Fitting a helical minibinder to a DUF4403 family protein

A protein surface that mixes oily and charged side chains poses a chemical problem. A binder has to cover the oily parts closely enough to displace water, without stranding a charge or crowding its neighbors. Here that surface belongs to a DUF4403 family protein from Salegentibacter, and the sequence used may be a single domain of it.

The target: MSNSLQDKISIRLPVKISFKVLDEALRNKLVGENIETEGKDGEVSTYATILDAALMKSEKEGYDLALDIKFKTLTSLFKNKEGRIFLHLAIEFDPEEQEIMVKDYKLEGKSNNWLMDKSLQAVANTFIYEKLKKRMKLDFSPHIEKQLREINQKLEEHIKPSEEISLSGYLENFRIVDVIPGESLFLISIEIEGFAIAELTKIPADKM

The starting binder, 72 residues long: DEEAIEEMLEEMAEIMFFILVILIVLRILAGGDPELREEVSEALREFEEMEKEFEEEMEEVMEEFERERRRR

Folding the sequences together gives this model.
């Protein structure tokens, strides 16, 4: 019976994503960005420009990551004033929802000013804090799906590791098994399911 | 008294600066989410109004100091 012969495969693939790679993407998206609003009559007000952003391991107990943001304020009262703030993130992976979520976040200013500390605590207790927490998510799925599509195109065209062997198949489902933030990288374990078959397209003459 | 008022104005300005910093970060975090972006944008507009009011009050206080110094 061919019931014991299966073409289904399951691949457990560890993926490393360095903070340096993420820093480049973060800087490309944020640096030079203006923090602006549009008024009801189409007027634009500019409040700040982002000067730099970097991702690092958080040194605060209970947090995994820190986002170091440098900016320059452009308001009339604070014209051209440079600022720096750290956003500490405690992350959690939800395997059922397949989401990397922020469990908690904390803002840390450069100064040890007691007024700044009280204001940070006020933000942590606001309705906006809970709303932002629920909306801060890391989603790598579109990028993984893109890579799977590219691999499937090659499998459709058949991969030939040797003159004698043709490999074809289709990778269809993936899931993230775990996300572990490290010192300088994310370690992401994924599981990919699909079908694969190897075909012997010729037999070397001396082995028949 | 003049020194106490100056100290109070400096503390208020520091609080306002920190509020602005928080709003800047919230705006970055809102990203492209239309609902959250608009909520933070409204807060930024309210901050701008508060900034204008503070600047007007501070200008009045400084003018009062100048008048008192000239009368001495």

The binder lays a largely hydrophobic first helix against the target's strands and helices, while a more polar second helix reaches a target loop spanning T75 to F78. Every structure here is computed, and every gain, loss or tie is a computational estimate too. Each trial makes substitutions in the binder and is compared with the reference, the best design so far.

In the starting binder's second helix, L36 rests against target K131, L132 and R135, and E55 hydrogen-bonds to target S76 and the L77 backbone. What do L36E and E55M do to predicted binding? It goes up, and this variant becomes the reference. E36 only grazes target K131, while M55 lies against target S76 and L77. Methionine may suit that loop leucine, and glutamate the basic patch, but their effects cannot be separated.

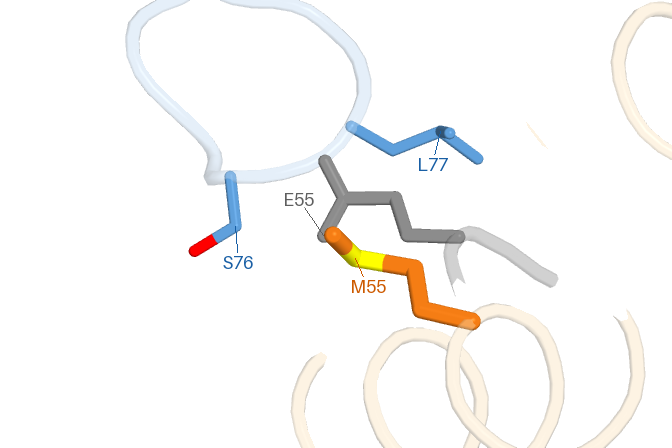
E55M beside target S76 and L77, with the old side chain in gray, the new one in orange and target residues in blue. The close-ups each come from a single predicted structure, whose polar contacts are dashed; some don't hold up in repeat predictions, and the text doesn't count them.

Binder L23, in the first helix, has no steady target contact, while L44, in the second, meets target T37 and Y47. Is a variant with L23V and L44I expected to gain binding? No, it loses a great deal, and no reliable bound structure emerges. Both new residues branch close to the backbone, which helices tolerate less well than leucine, so the binder's own fold may suffer.

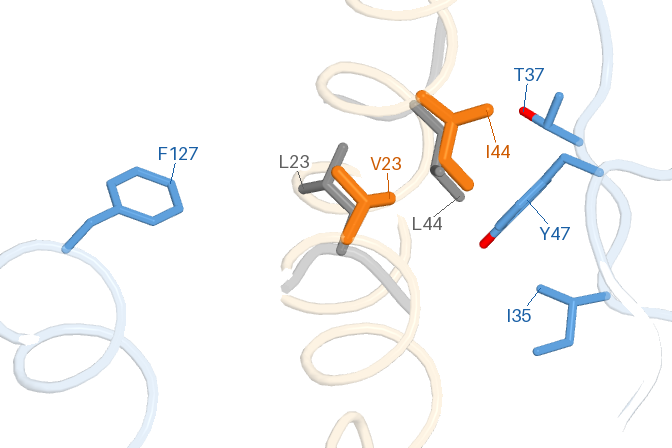
L44I and L23V with target I35, T37, Y47 and F127.

Binder V21 sits against target strand residues F71 and I85, and E36 grazes target K131. Would V21L with E36Y mature the predicted affinity? No, it erodes it. The binder shifts, with L21 touching target F71 and G83 but leaving I85. Y36 reaches target K131, L132 and R135, so extra contacts are no guarantee. The longer leucine may be pushing the helix out of place.

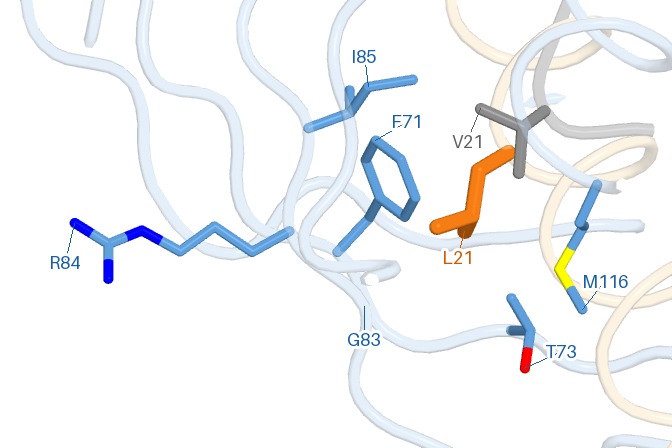
V21L among target F71, T73, G83, I85 and M116.

V21 again starts on target F71 and I85, and binder I28 nestles among target L30, I50 and I69. Do V21I and I28Y make a better, worse or equivalent binder? A far worse one, by prediction, with no convincing placement on the target. Both add bulk at hydrophobic sites that may already be full.

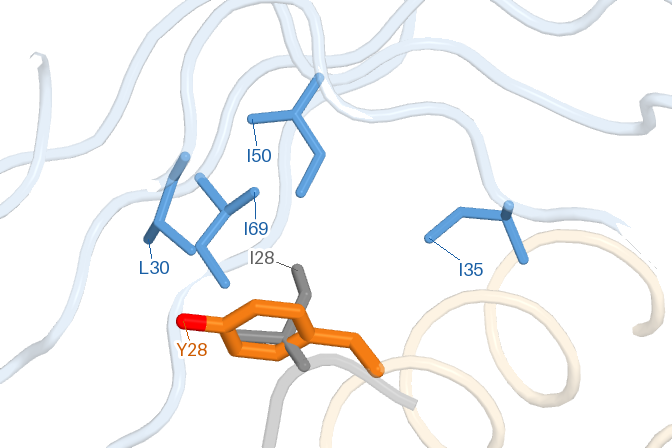
I28Y with target L30, I35, I50 and I69.

Binder I15 touches target L120, and binder E39 forms a salt bridge with target K131. With I15F and E39K, is computed binding up, down or flat? About flat, so the reference stands. F15 still touches target L120, and K39 has no lasting partner. The salt bridge appears dispensable, unless the phenylalanine makes up for it.

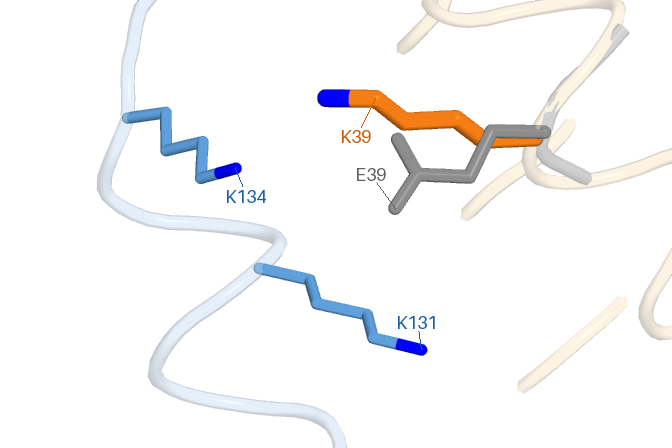
E39K near target K131 and K134.

Binder E36 brushes target K131, while R45 lies on target T37 and hydrogen-bonds to the target's E38 backbone. Do E36Q and R45W increase predicted binding, decrease it or leave it unchanged? They decrease it. Q36 skims target L132, K134 and R135, and W45 skims target T37, G39 and Y47. Losing the hydrogen bond, or the negative charge beside a basic patch, could be responsible.

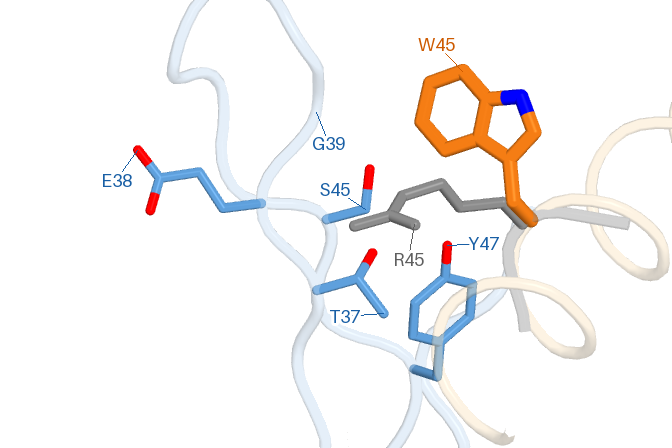
R45W with target T37, E38, G39, S45 and Y47.

In the binder's first helix, I22 contacts target A124 and I128, and R27 contacts target I35 and hydrogen-bonds to the target's E36 backbone. What happens to modelled binding with I22V and R27L? It goes down. V22 has no consistent contact, and L27 lies along target I35, E36 and T37 without the hydrogen bond. Binder I28 also slips off target L30 and I69, which may contribute.

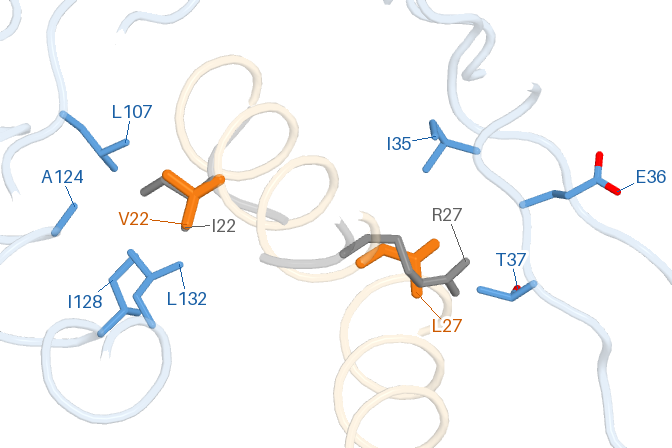
R27L and I22V with target I35, E36, T37, A124 and I128.

Binder L26 has no regular partner, while L29 tucks against target L87 and L132. Should L26M with L29D count as a predicted gain? No, binding is expected to fall. M26 reaches target K131, but D29 hardly touches anything beyond a glance at target M136. A carboxylate among hydrophobic side chains is costly to strip of water, making it the likelier culprit.

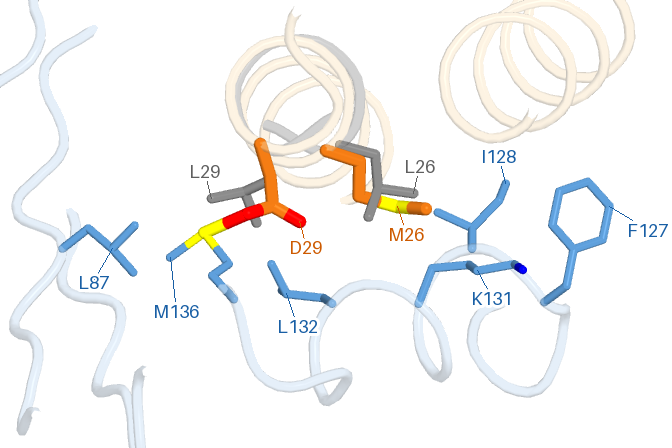
L29D and L26M with target L87, K131, L132 and M136.

Binder I22 still meets target A124 and I128, and R27 still meets target I35 and the E36 backbone. Would I22V with R27W mature the computed affinity? Yes, and this becomes the reference. V22 touches target I128, while W27 covers target I35 and hydrogen-bonds to target E33. Since I22V also accompanied R27L, the difference between those variants belongs to tryptophan, probably because it offers both a broad oily face and a hydrogen-bond donor.

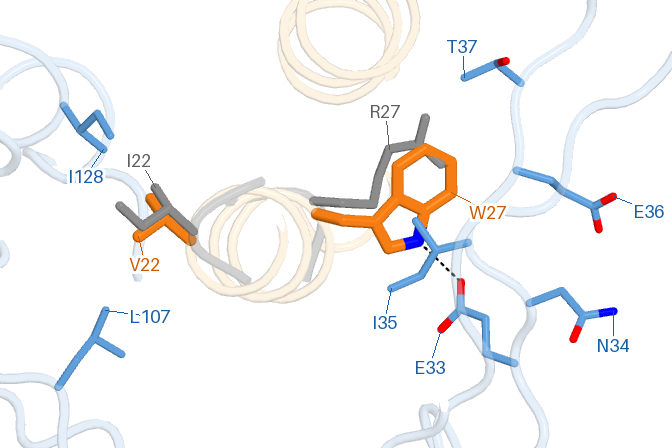
R27W and I22V with target E33, I35, L107 and I128.

Binder I24 fits against target I35, A48 and F71, and binder E36 now forms a salt bridge with target R135. Are I24T and E36D predicted to give a better, worse or equivalent binder? A much worse one. T24 keeps target I35 and F71 but loses A48, and D36 pairs with target K134 instead. A smaller, polar side chain in that hydrophobic site is a plausible cause, though the shortened acid may share the blame.

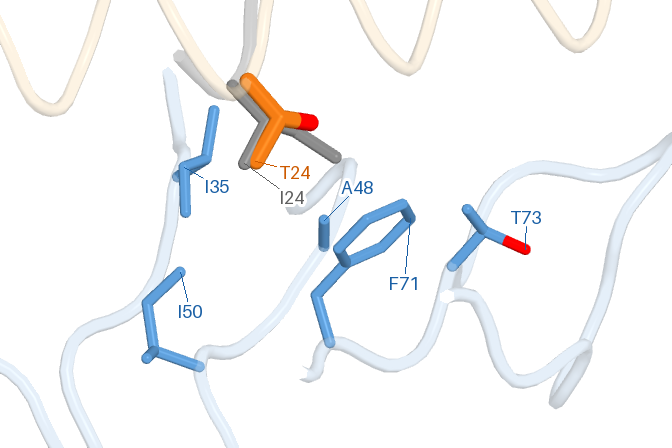
I24T with target I35, A48, I50, F71 and T73.

Binder R45 hydrogen-bonds to the target's E38 backbone, and E51 to target T75 and the backbone of S76 and L77. Do R45E and E51P send predicted binding up, down or nowhere? Sharply down, with no trustworthy bound arrangement. Proline probably disrupts the second helix and cannot replace those bonds, while E45 would bring an acid toward an acidic target strand.

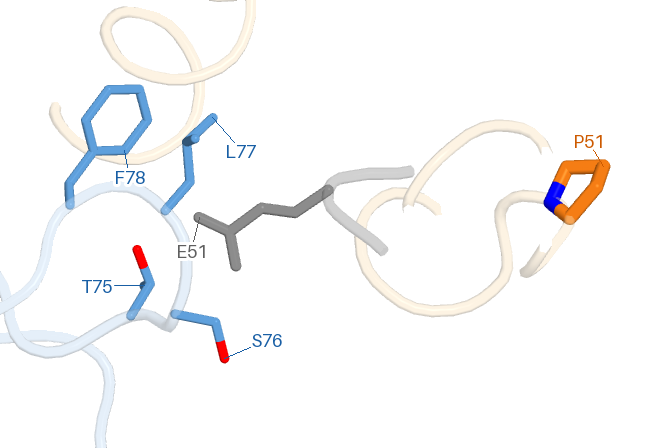
E51P, laid onto the reference's pose, with target T75, S76, L77 and F78.

Early in the first helix, binder A13 just reaches target F78, and I15 rests on target L120. Is binding expected to increase, decrease or hold with A13E and I15E? It increases, giving a new reference. E13 now lies against target F78, while E15 only brushes L120. Glutamate may serve at this rim by lending its carbon stem to packing while its charge stays in water, though the contacts explain little of the gain.

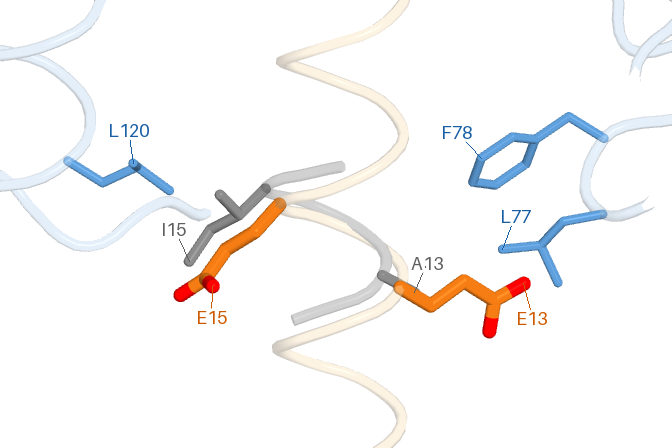
I15E and A13E with target L77, F78 and L120.

Binder M16 touches target L77 and F78, and V21 touches target F71 and I85. What becomes of predicted binding with M16L and V21S? It rises, and both substitutions join the reference. L16 keeps target F78, and S21 keeps both partners. The binder shifts, bringing its F17 onto target G83, V22 onto L107 and V25 onto I85. A small residue at 21 may let the helix settle, consistent with the losses seen with leucine and isoleucine, although no trial changes it alone.

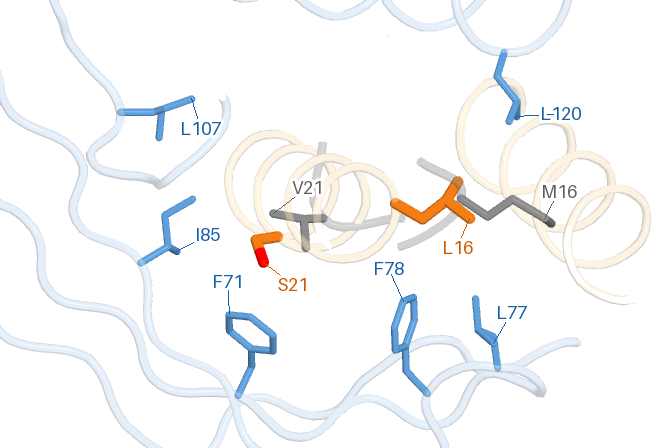
V21S and M16L with target F71, L77, F78, I85, L107 and L120.

Binder L23 now rests on target F127, and E51 hydrogen-bonds to target T75 and lies against L77. Do L23I and E51N yield a predicted gain? No, a large loss. I23 loses target F127, while N51 keeps the T75 bond and adds one to the L77 backbone. Since the loop stays engaged, suspicion falls on position 23, though glutamate's charge or reach may also matter.

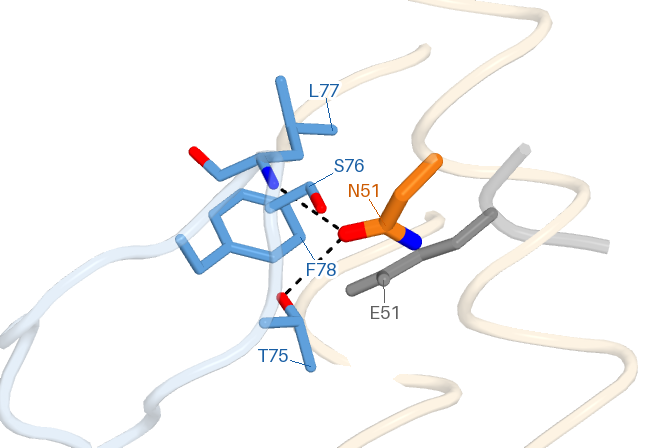
E51N beside target T75, S76, L77 and F78.

Binder L29 contacts target L87 and M136, and F54 contacts target L77. Would L29F with F54V mature the modelled affinity? No, it weakens it. F29 spreads across target L67, L87, K131, L132 and R135, while V54 loses touch with the target. The ring may be too bulky for its site, or uncovering target L77 may outweigh any benefit.

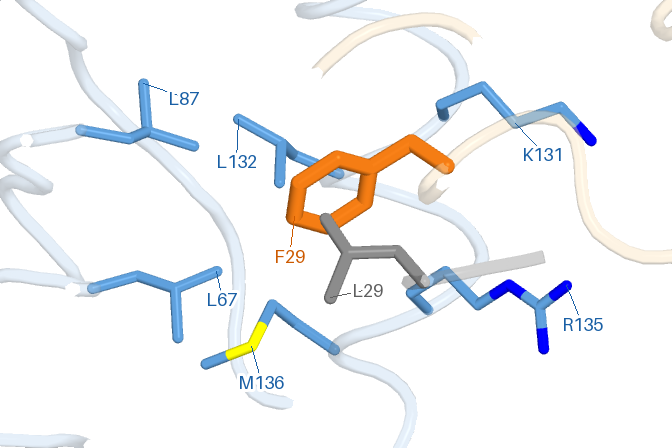
L29F among target L67, L87, K131, L132, R135 and M136.

Binder L16 lies on target F78, and L23 on target F127. Do L16F and L23Q make a better, worse or equivalent binder? The prediction is worse. F16 touches both target L77 and F78, but Q23 has no stable contact. The extra loop packing seems not to repay the loss of leucine against target F127.

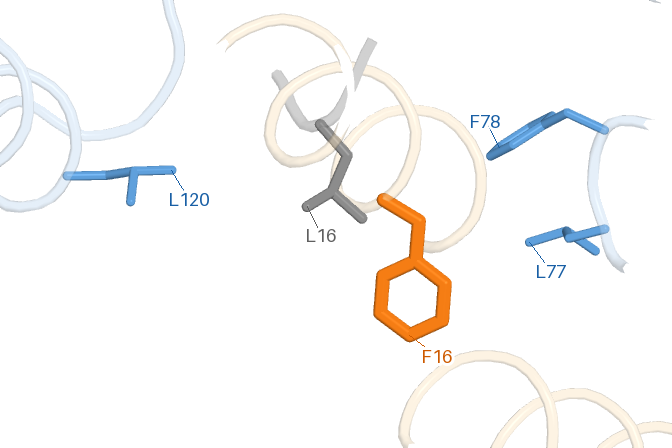
L16F with target L77, F78 and L120.

Binder F17 spans target F71, T73, F78, K81 and G83, while L23 meets target F127. With F17L and L23F, is expected binding up, down or flat? Down. L17 retains only target F78 and K81, and F23 leaves F127 and scarcely reaches L120. Both remain hydrophobic, which suggests that shape matters at one or both sites.

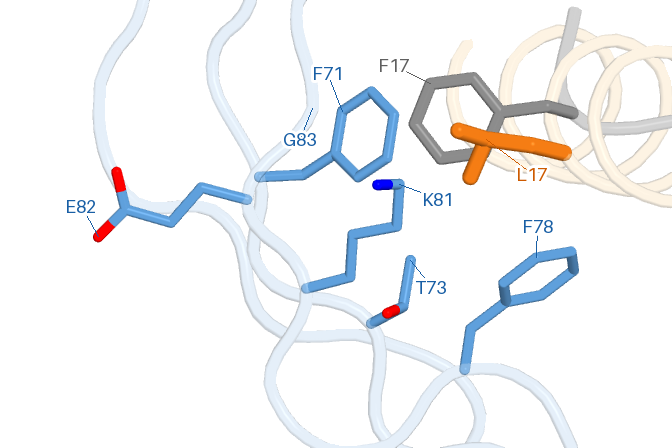
F17L with target F71, T73, F78, K81, E82 and G83.

Binder L23 leans on target F127, and R45 hydrogen-bonds to the target's E38 backbone. Do L23P and R45H increase predicted binding, decrease it or leave it unchanged? They decrease it greatly. H45 preserves the bond, but P23 touches target Y47 instead of F127, and binder S21 loses target I85. A proline midway along the main binding helix probably distorts it.

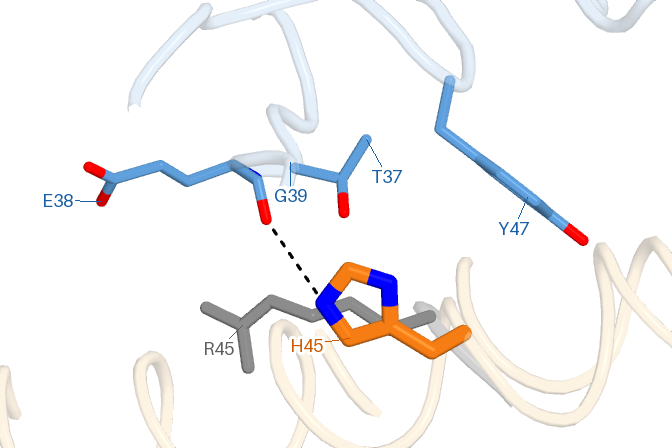
R45H with target T37, E38, G39 and Y47.

The best design overall is therefore the reference that emerges from M16L and V21S, which also carries A13E, I15E, I22V, R27W, L36E and E55M. It is predicted to bind far better than the start, with a confidently modelled interface.

Its sequence: DEEAIEEMLEEMEEELFFILSVLIVLWILAGGDPEEREEVSEALREFEEMEKEFMEEMEEVMEEFERERRRR

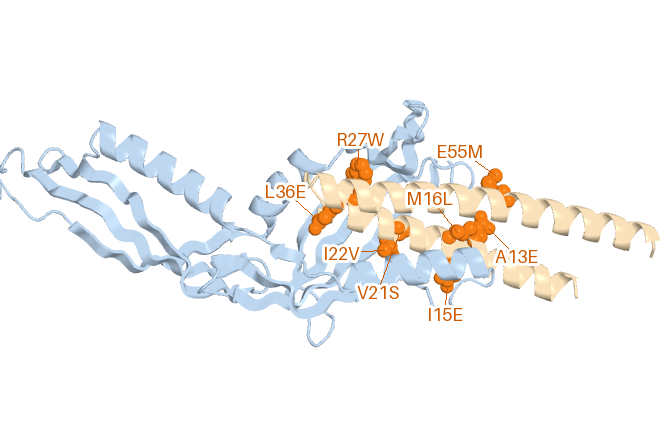
The final complex, with the target in pale blue, the binder in pale orange and side chains that differ from the start as orange spheres.

For this target, the predictions favor a first helix whose side chains are closely sized to their sites. That means aromatic F17 across target F71 and F78, a small residue at 21 facing target F71 and I85, and leucine at 23 on target F127. Binder I24, I28 and L29 supply medium aliphatic side chains for the hydrophobic surface formed by target A48, L30, I50, I69 and L87. At 27, tryptophan is preferred to leucine, covering target I35 and bonding to E33.

On the second helix, the predictions favor keeping L44 on target T37 and Y47, R45 at the target's E38 backbone, and E51, F54 and M55 along the target's T75 to L77 loop. Glutamate is accommodated at binder positions 13, 15 and 36. They disfavor proline within either helix, extra bulk at 21, 28 or 29, polar residues at 24 or 29, and replacing L23. Because substitutions come in pairs, most of these preferences remain inferences about which partner mattered.